The target was a DUF3291 domain-containing protein from Streptomyces: MRQTIVRSPWQPGPRTGTSDGPALVSVTDFTADTFRQSWSVALAGLRLRRTWPVTPGAIGLWLWADPMRRRSGSVSVWTDEERLGEFIGRSDHVQIMRAHRGRGLLRSTAWESERFDMAGAWAHAHRFITEEHS

The starting nanobody, numbered sequentially along its chain, was: ELQLVESGGGLVQAGGSLTVSCAASGFTFSNYHMGWSRQAPGKERELVAGIAYAGFTLYADTVKGRFTISRDNAKNTLYLQMNSLKPEDTAMYYCARLLSFDRNALENAYWGQGTQVTVSG

Predicted starting complex, target first:
Amino acid sequence: MRQTIVRSPWQPGPRTGTSDGPALVSVTDFTADTFRQSWSVALAGLRLRRTWPVTPGAIGLWLWADPMRRRSGSVSVWTDEERLGEFIGRSDHVQIMRAHRGRGLLRSTAWESERFDMAGAWAHAHRFITEEHS
Amino acid sequence: ELQLVESGGGLVQAGGSLTVSCAASGFTFSNYHMGWSRQAPGKERELVAGIAYAGFTLYADTVKGRFTISRDNAKNTLYLQMNSLKPEDTAMYYCARLLSFDRNALENAYWGQGTQVTVSG
Repeated sequence: MRQTIVRSPWQPGPRTGTSDGPALVSVTDFTADTFRQSWSVALAGLRLRRTWPVTPGAIGLWLWADPMRRRSGSVSVWTDEERLGEFIGRSDHVQIMRAHRGRGLLRSTAWESERFDMAGAWAHAHRFITEEHS
Repeated sequence: ELQLVESGGGLVQAGGSLTVSCAASGFTFSNYHMGWSRQAPGKERELVAGIAYAGFTLYADTVKGRFTISRDNAKNTLYLQMNSLKPEDTAMYYCARLLSFDRNALENAYWGQGTQVTVSG
């Protein structure tokens, strides 16, 4: 069965575009138990996206979904691991994760690059998102 | 500075139970996925169980229903409760800090020196 990944436009953060310096890319992939929970996660993602211009250390963000498979997630890009960690612990993010714990399956990955390459980052994330799981 | 110290391993009879634990320091524990891996002599290391920073869990099929992973973020401690132990569970068990939360989680993991679990009988 073919996967159909819908991707948002790039949402810049406060650190976007100043240099092709080091970056940490983080990918999340959530498969909801129901379509209702899938919509709930997608809406939560849109709310987080609104905060991106003021999210410390953020270079940018894509949101993505495969609605027919109840999957959605994000590809976020950070100046370093510490800034990602601060976002992970942010109260709005924590509340979203708690609301959906036990209502689906989470996958995630992250990697560092010495020079951020937007096209390369998406290509790598897309491979993770589309790789087969059992 | 980053340290993962496992404890609680030992010898146990088949069918018995054992809890291993891992004390973490040198990083913000609550921000990371954590897991347990194991390696038996002559075998490759395998991910036994994982727990995401938000409490999502995953288990290897060989331990599902018998093992329970948990974390206490206030104490920076990771646990693995092992029930209905079999001789095949004999291995060195490693606490792991995970960058990825999936089947390939061990590729970029940081892990400790391990604690030996031996199941006899």

Every structure and effect on binding here came from a prediction model, so take them as plausible guesses rather than measurements.

## Trial 1: H33G

We begin in the nanobody's CDR1, where His33 hydrogen-bonded to the target's Ser108. H33G took that side chain away. Predicted binding was reduced, and the starting design remained the reference, the design to beat. The model could no longer place the nanobody with confidence, perhaps because glycine both gave up the bond and loosened the loop.

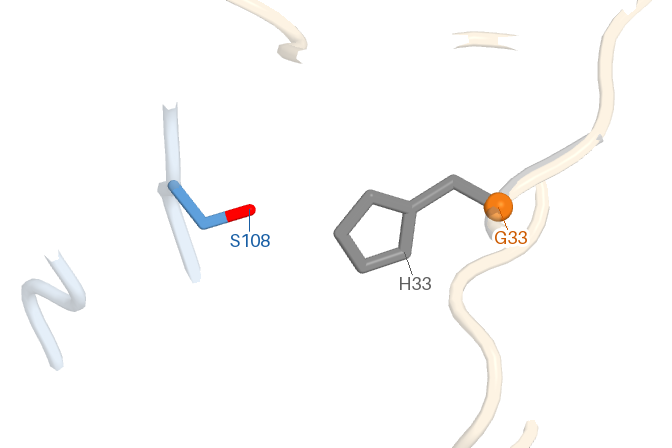
H33G is laid onto the earlier design's pose beside target Ser108, with the old side chain gray, the new residue orange and the target blue. Here and below, any dashes link polar atoms that lie close in one sampled model; the text follows the consensus of the predictions, so the two can differ.

## Trial 2: F101Q

In CDR3, Phe101 made a backbone-to-backbone hydrogen bond with target Ser108, and F101Q exchanged its ring for a polar amide. This variant was predicted to bind more weakly and was dropped. No reliable complex emerged. Glutamine has the same backbone groups, so the ring presumably helped to position or shelter them.

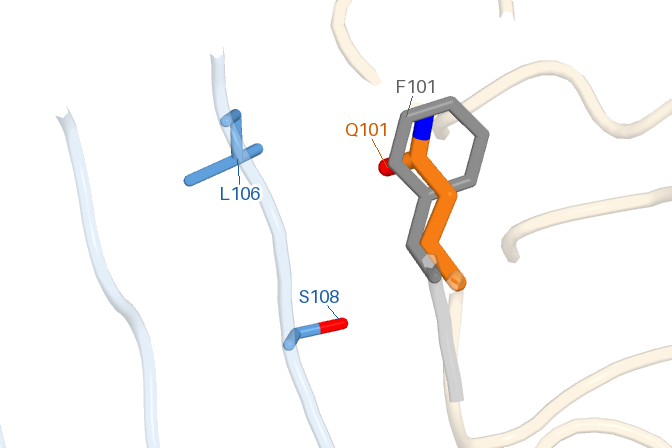
F101Q is shown with target Leu106 and Ser108.

## Trial 3: R103N

The binder's Arg103, also in CDR3, only brushed target Ser134. R103N shortened it and removed its charge. Predicted binding was essentially unchanged, and the reference stood. Asparagine found no lasting partner, which suggested that the arginine's faint contact had been worth little.

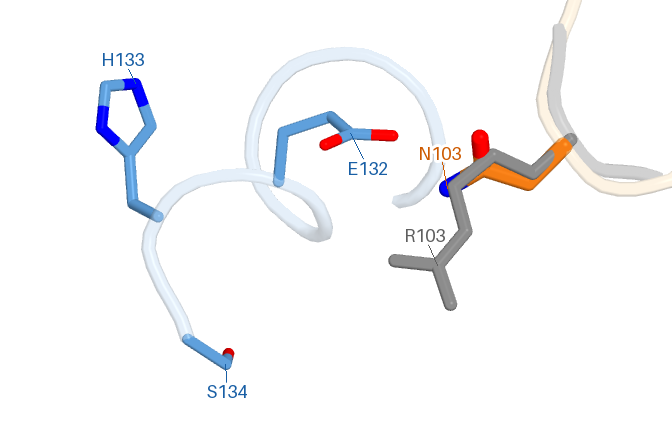
R103N appears with target Glu132, His133 and Ser134.

## Trial 4: R97S

R97S replaced the arginine at the base of CDR3, which lay just within reach of target Glu81. By the model, the variant was less likely to bind, so Arg97 stayed. With serine, the nanobody's placement became uncertain. So light a contact hardly explained that, though arginine may have supported the loop or attracted the glutamate from a distance.

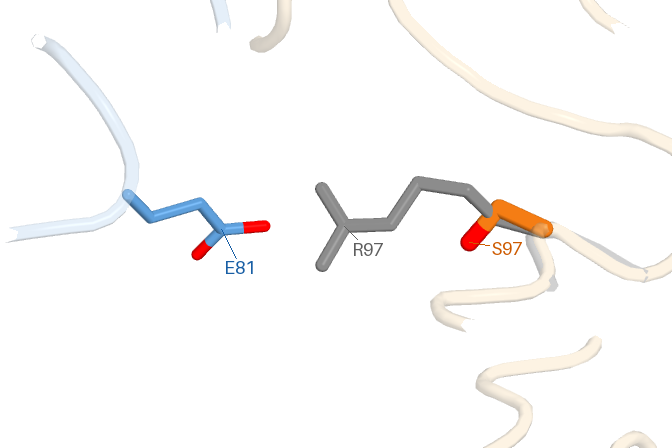
R97S is laid onto the earlier design's pose near target Glu81.

## Trial 5: S100Q

Ser100 of CDR3 rested against target Thr109 and hydrogen-bonded to it. S100Q put a longer polar side chain there. Predicted binding fell, and the mutation was discarded. The model found no convincing arrangement for the pair. Glutamine can form hydrogen bonds too, but it probably reached too far for a spot that suited a short hydroxyl.

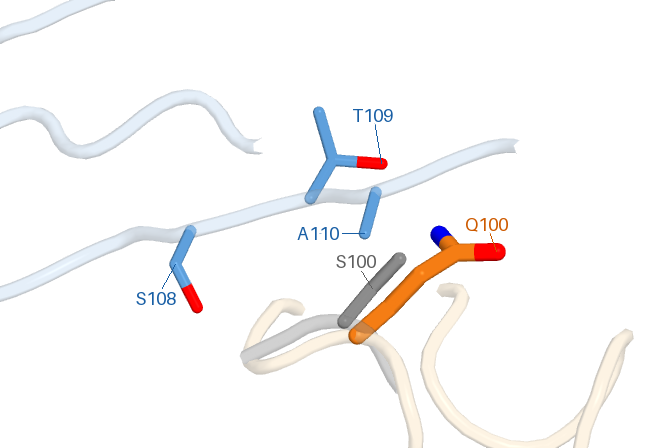
S100Q is drawn with target Ser108, Thr109 and Ala110.

## Trial 6: Y53L

Over in CDR2, Tyr53 lay against target Ile88 and His93. Y53L traded the ring for a branched aliphatic group. Predicted binding stayed about level, and the reference kept its tyrosine.

Leucine touched target Ile88 and Val94. Elsewhere, binder Ala54 met target Arg98, while target Glu81 gained a salt bridge from binder Arg97 and a contact from binder Leu99. The patch apparently accepted either side chain, with the new contacts perhaps making up for the lost one.

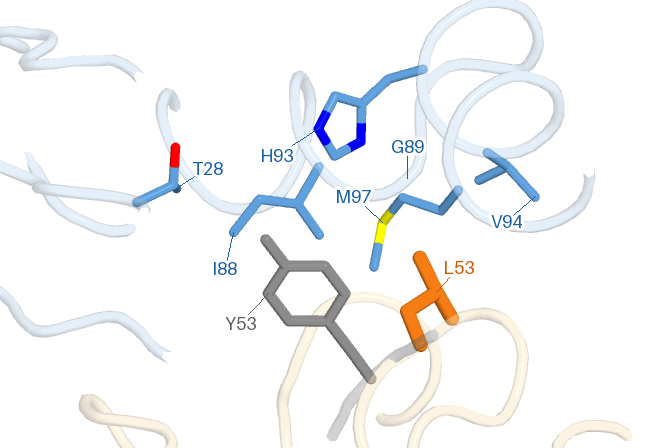
Y53L is shown among target Thr28, Ile88, Gly89, His93, Val94 and Met97.

## Trial 7: G55D

Gly55 of CDR2 grazed target Arg101, and G55D gave it an acidic side chain. The variant was predicted to bind more tightly and became the reference.

Asp55 itself still made only slight contact with that arginine, but binder Tyr53 now reached target Met97, and binder Arg97 formed a salt bridge with target Glu81. A negative charge near the target's Arg101 plausibly helped, as may those small adjustments across the interface.

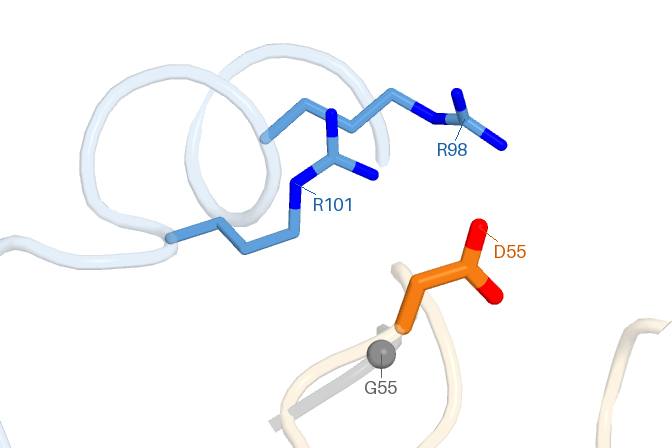
G55D appears beside target Arg98 and Arg101.

## Trial 8: S100T

S100T added a methyl group to the CDR3 serine that touched and hydrogen-bonded to target Thr109. Predicted binding improved, and the mutation was carried forward with G55D.

Threonine made the same contacts, so these alone did not explain the gain. Unlike glutamine, it kept a hydroxyl close to the backbone, and its branched shape may have favored an extended conformation alongside the target's strand.

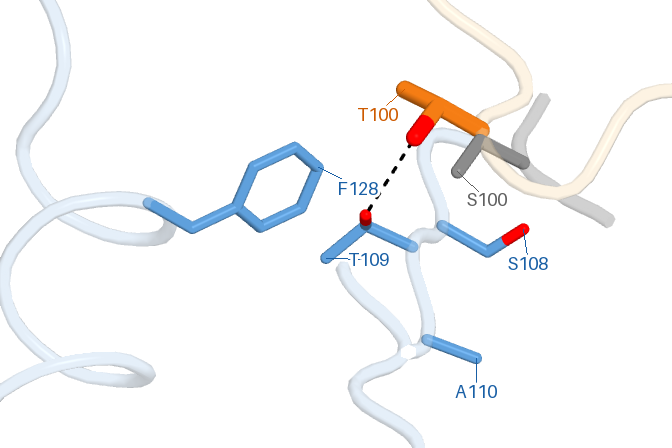
S100T is drawn with target Ser108, Thr109, Ala110 and Phe128.

## Trial 9: D102G

In the reference, Asp102 of CDR3 leaned on target Arg107 and formed a salt bridge with it. D102G removed the side chain. The model judged binding less likely, and the aspartate was retained. Glycine had no persistent contact with the target, making the lost charge pair the simplest explanation.

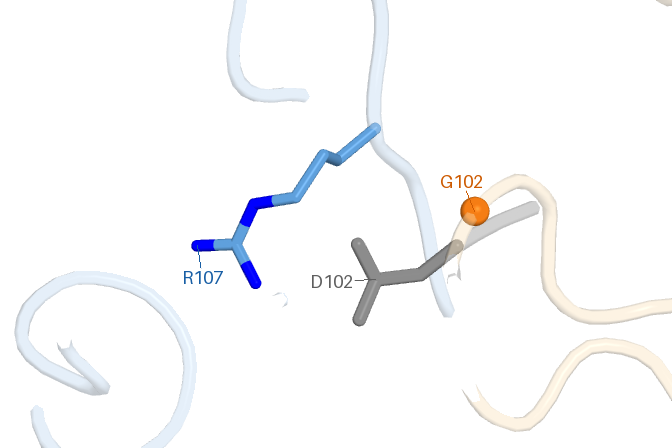
D102G is shown next to target Arg107.

## Trial 10: D55W

D55W put a large indole in place of the CDR2 aspartate that lightly touched target Arg101. Predicted binding dropped sharply, and the reference held. The nanobody no longer had a dependable position on the target. Since glycine had been tolerated here, the lost charge was probably only part of the cost, with bulk accounting for the rest.

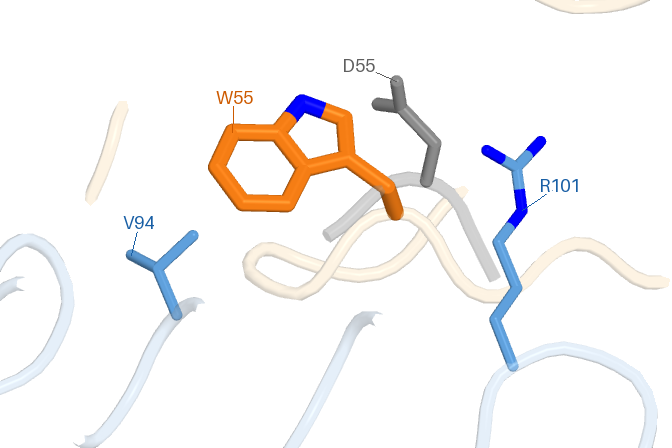
D55W appears with target Val94 and Arg101.

## Trial 11: F101S

By now, the binder's Phe101 sat against target Leu106 as well as bonding through its backbone to target Ser108. F101S substituted a small polar residue. The variant was predicted to bind far more weakly and was set aside. As with glutamine, no trustworthy complex formed in the model, supporting the idea that the ring's hydrophobic packing held this part of CDR3 in place.

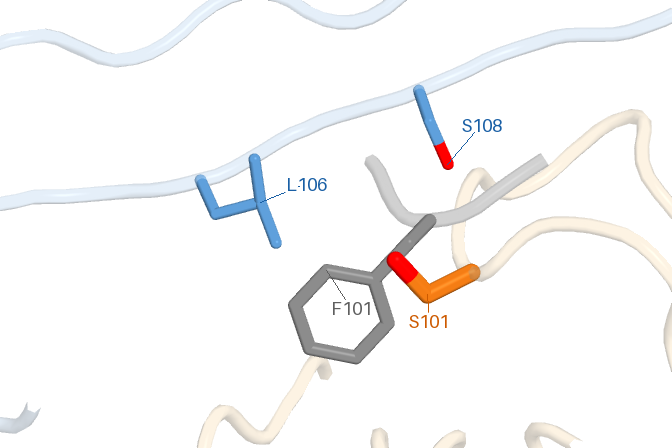
F101S is drawn beside target Leu106 and Ser108.

## Trial 12: Y32L

Back in CDR1, Tyr32 lay against target Glu81 and hydrogen-bonded to it. Y32L removed both ring and hydroxyl. There was little change in predicted binding, and the mutation was not adopted.

Leucine scarcely reached the glutamate, while binder His33 settled against target Ser108 and binder Tyr53 against target Leu106. Either those contacts compensated, or the tyrosine's hydrogen bond had contributed little.

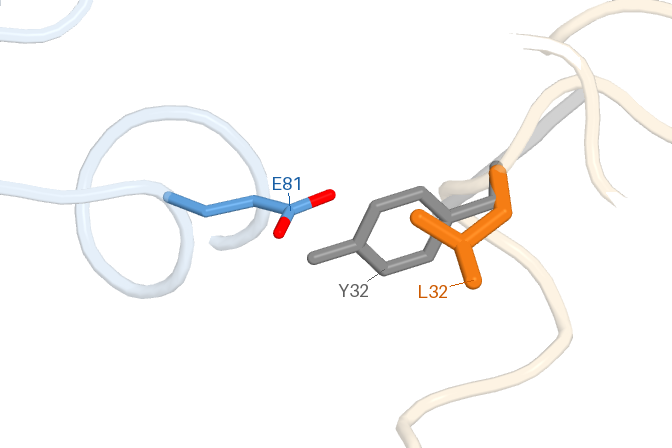
Y32L is shown with target Glu81.

## Trial 13: N104G

Asn104 of CDR3 had no consistent contact with the target, and N104G reduced it to glycine. By the model, this design was more likely to bind, and it became the reference.

Glycine did not engage the target either, and the new contact was in another loop, where binder Asp55 closed in on target Arg101. The contacts left the cause unclear. Glycine's backbone freedom may have let CDR3 turn with less strain.

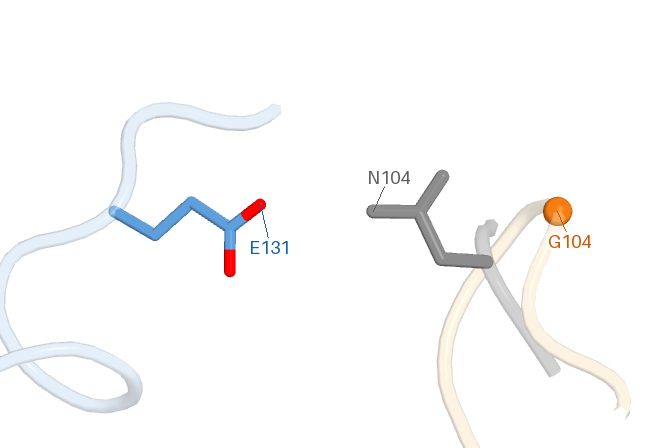
N104G appears with target Glu131.

## Trial 14: F101K

F101K placed a flexible, positively charged lysine where the binder's Phe101 touched target Leu106 and paired with the backbone of target Ser108. Predicted binding was greatly reduced, so phenylalanine stayed. The model could not settle on how the proteins met. Lysine's carbon chain seemed no substitute for a ring, and burying its charge would probably have been costly.

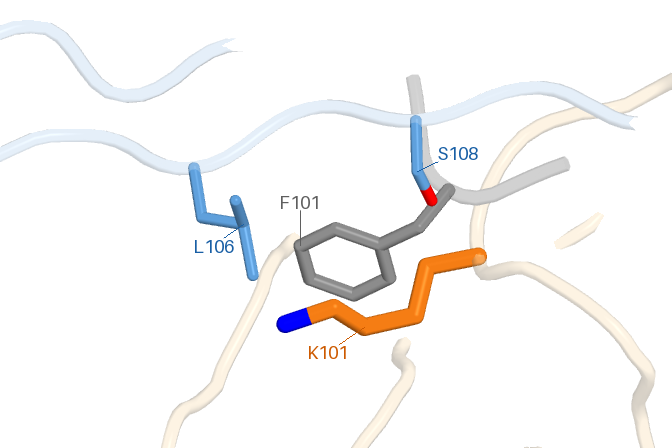
F101K is drawn with target Leu106 and Ser108.

## Trial 15: N31W

Asn31 of CDR1 sat over Gly85 in a target helix and hydrogen-bonded to its backbone. N31W introduced a much larger, aromatic side chain. Tighter binding was predicted, and the mutation joined the reference.

Trp31 kept the hydrogen bond and spread across target Glu82, Gly85 and Glu86, although binder Arg97 lost its salt bridge to target Glu81. A glycine leaves a shallow hollow on a helix, and covering it with a flat ring likely outweighed that loss.

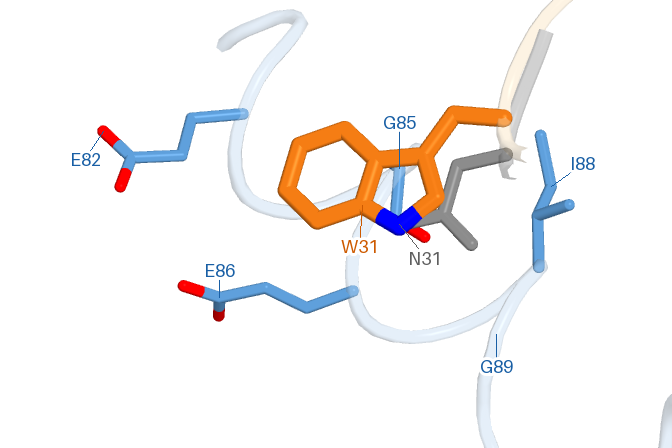
N31W is shown with target Glu82, Gly85, Glu86, Ile88 and Gly89.

## Trial 16: D55W

D55W was tried on the updated reference, in which the binder's Asp55 both pressed against target Arg101 and formed a salt bridge with it. The variant was predicted to bind more weakly and was not kept. This time tryptophan did lie against the arginine, but the salt bridge was gone. Contact with a ring was apparently worth less here than an opposite charge.

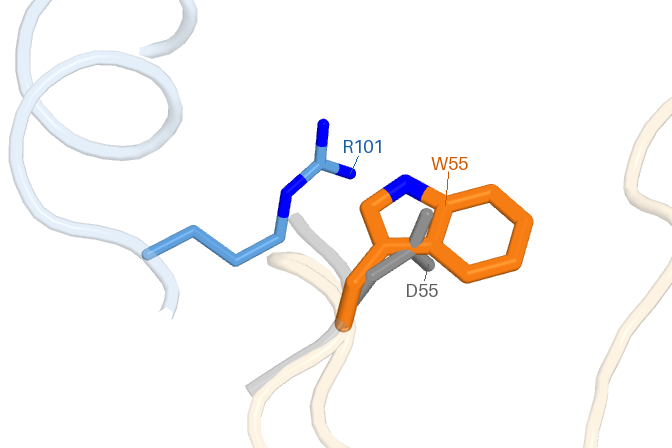
D55W appears beside target Arg101.

## The final design and what the predictions favored

The best design carried N31W, G55D, S100T and N104G: ELQLVESGGGLVQAGGSLTVSCAASGFTFSWYHMGWSRQAPGKERELVAGIAYADFTLYADTVKGRFTISRDNAKNTLYLQMNSLKPEDTAMYYCARLLTFDRGALENAYWGQGTQVTVSG

It was predicted to bind far more tightly than the starting nanobody, and the model was confident of its interface.

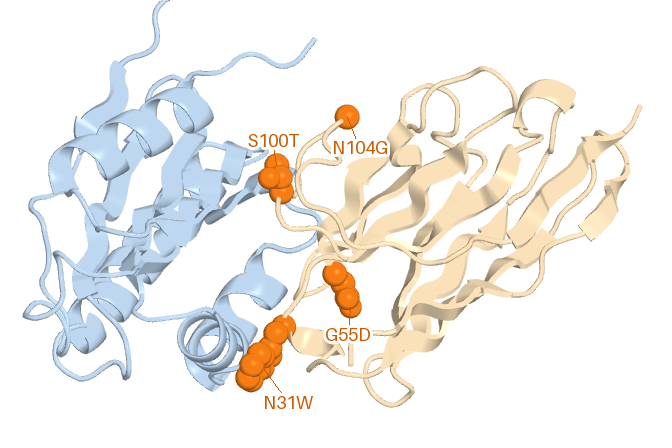
The final complex is shown with the target pale blue, the binder pale orange and the side chains that differ from the start as orange spheres.

So what did this target want? Along its strand from Leu106 to Ala110, the predictions favored a closely fitted CDR3. That meant a short hydroxyl side chain at binder position 100, preferably threonine, against target Thr109. It meant phenylalanine at 101, lying on target Leu106 and pairing with the Ser108 backbone, and aspartate at 102 for target Arg107. The binder's His33, bonded to target Ser108, and its Arg97 were both worth keeping, and glycine was preferred to asparagine at 104.

On the target's helices, the predictions favored broad hydrophobic side chains: tryptophan at binder position 31 over target Gly85, and either tyrosine or leucine at 53 against target Ile88. The binder's Phe56 nestled among target Phe30, Met97, His100, Arg101 and Leu106, though no mutation tested its importance. Next to it, position 55 did best with aspartate, facing target Arg101. Binder positions 32 and 103 each tolerated the substitution tried.

By the model, the things to avoid in the binder were polar or charged replacements for Phe101, a long side chain such as glutamine at 100, tryptophan at 55, and cutting back His33, Arg97 or Asp102.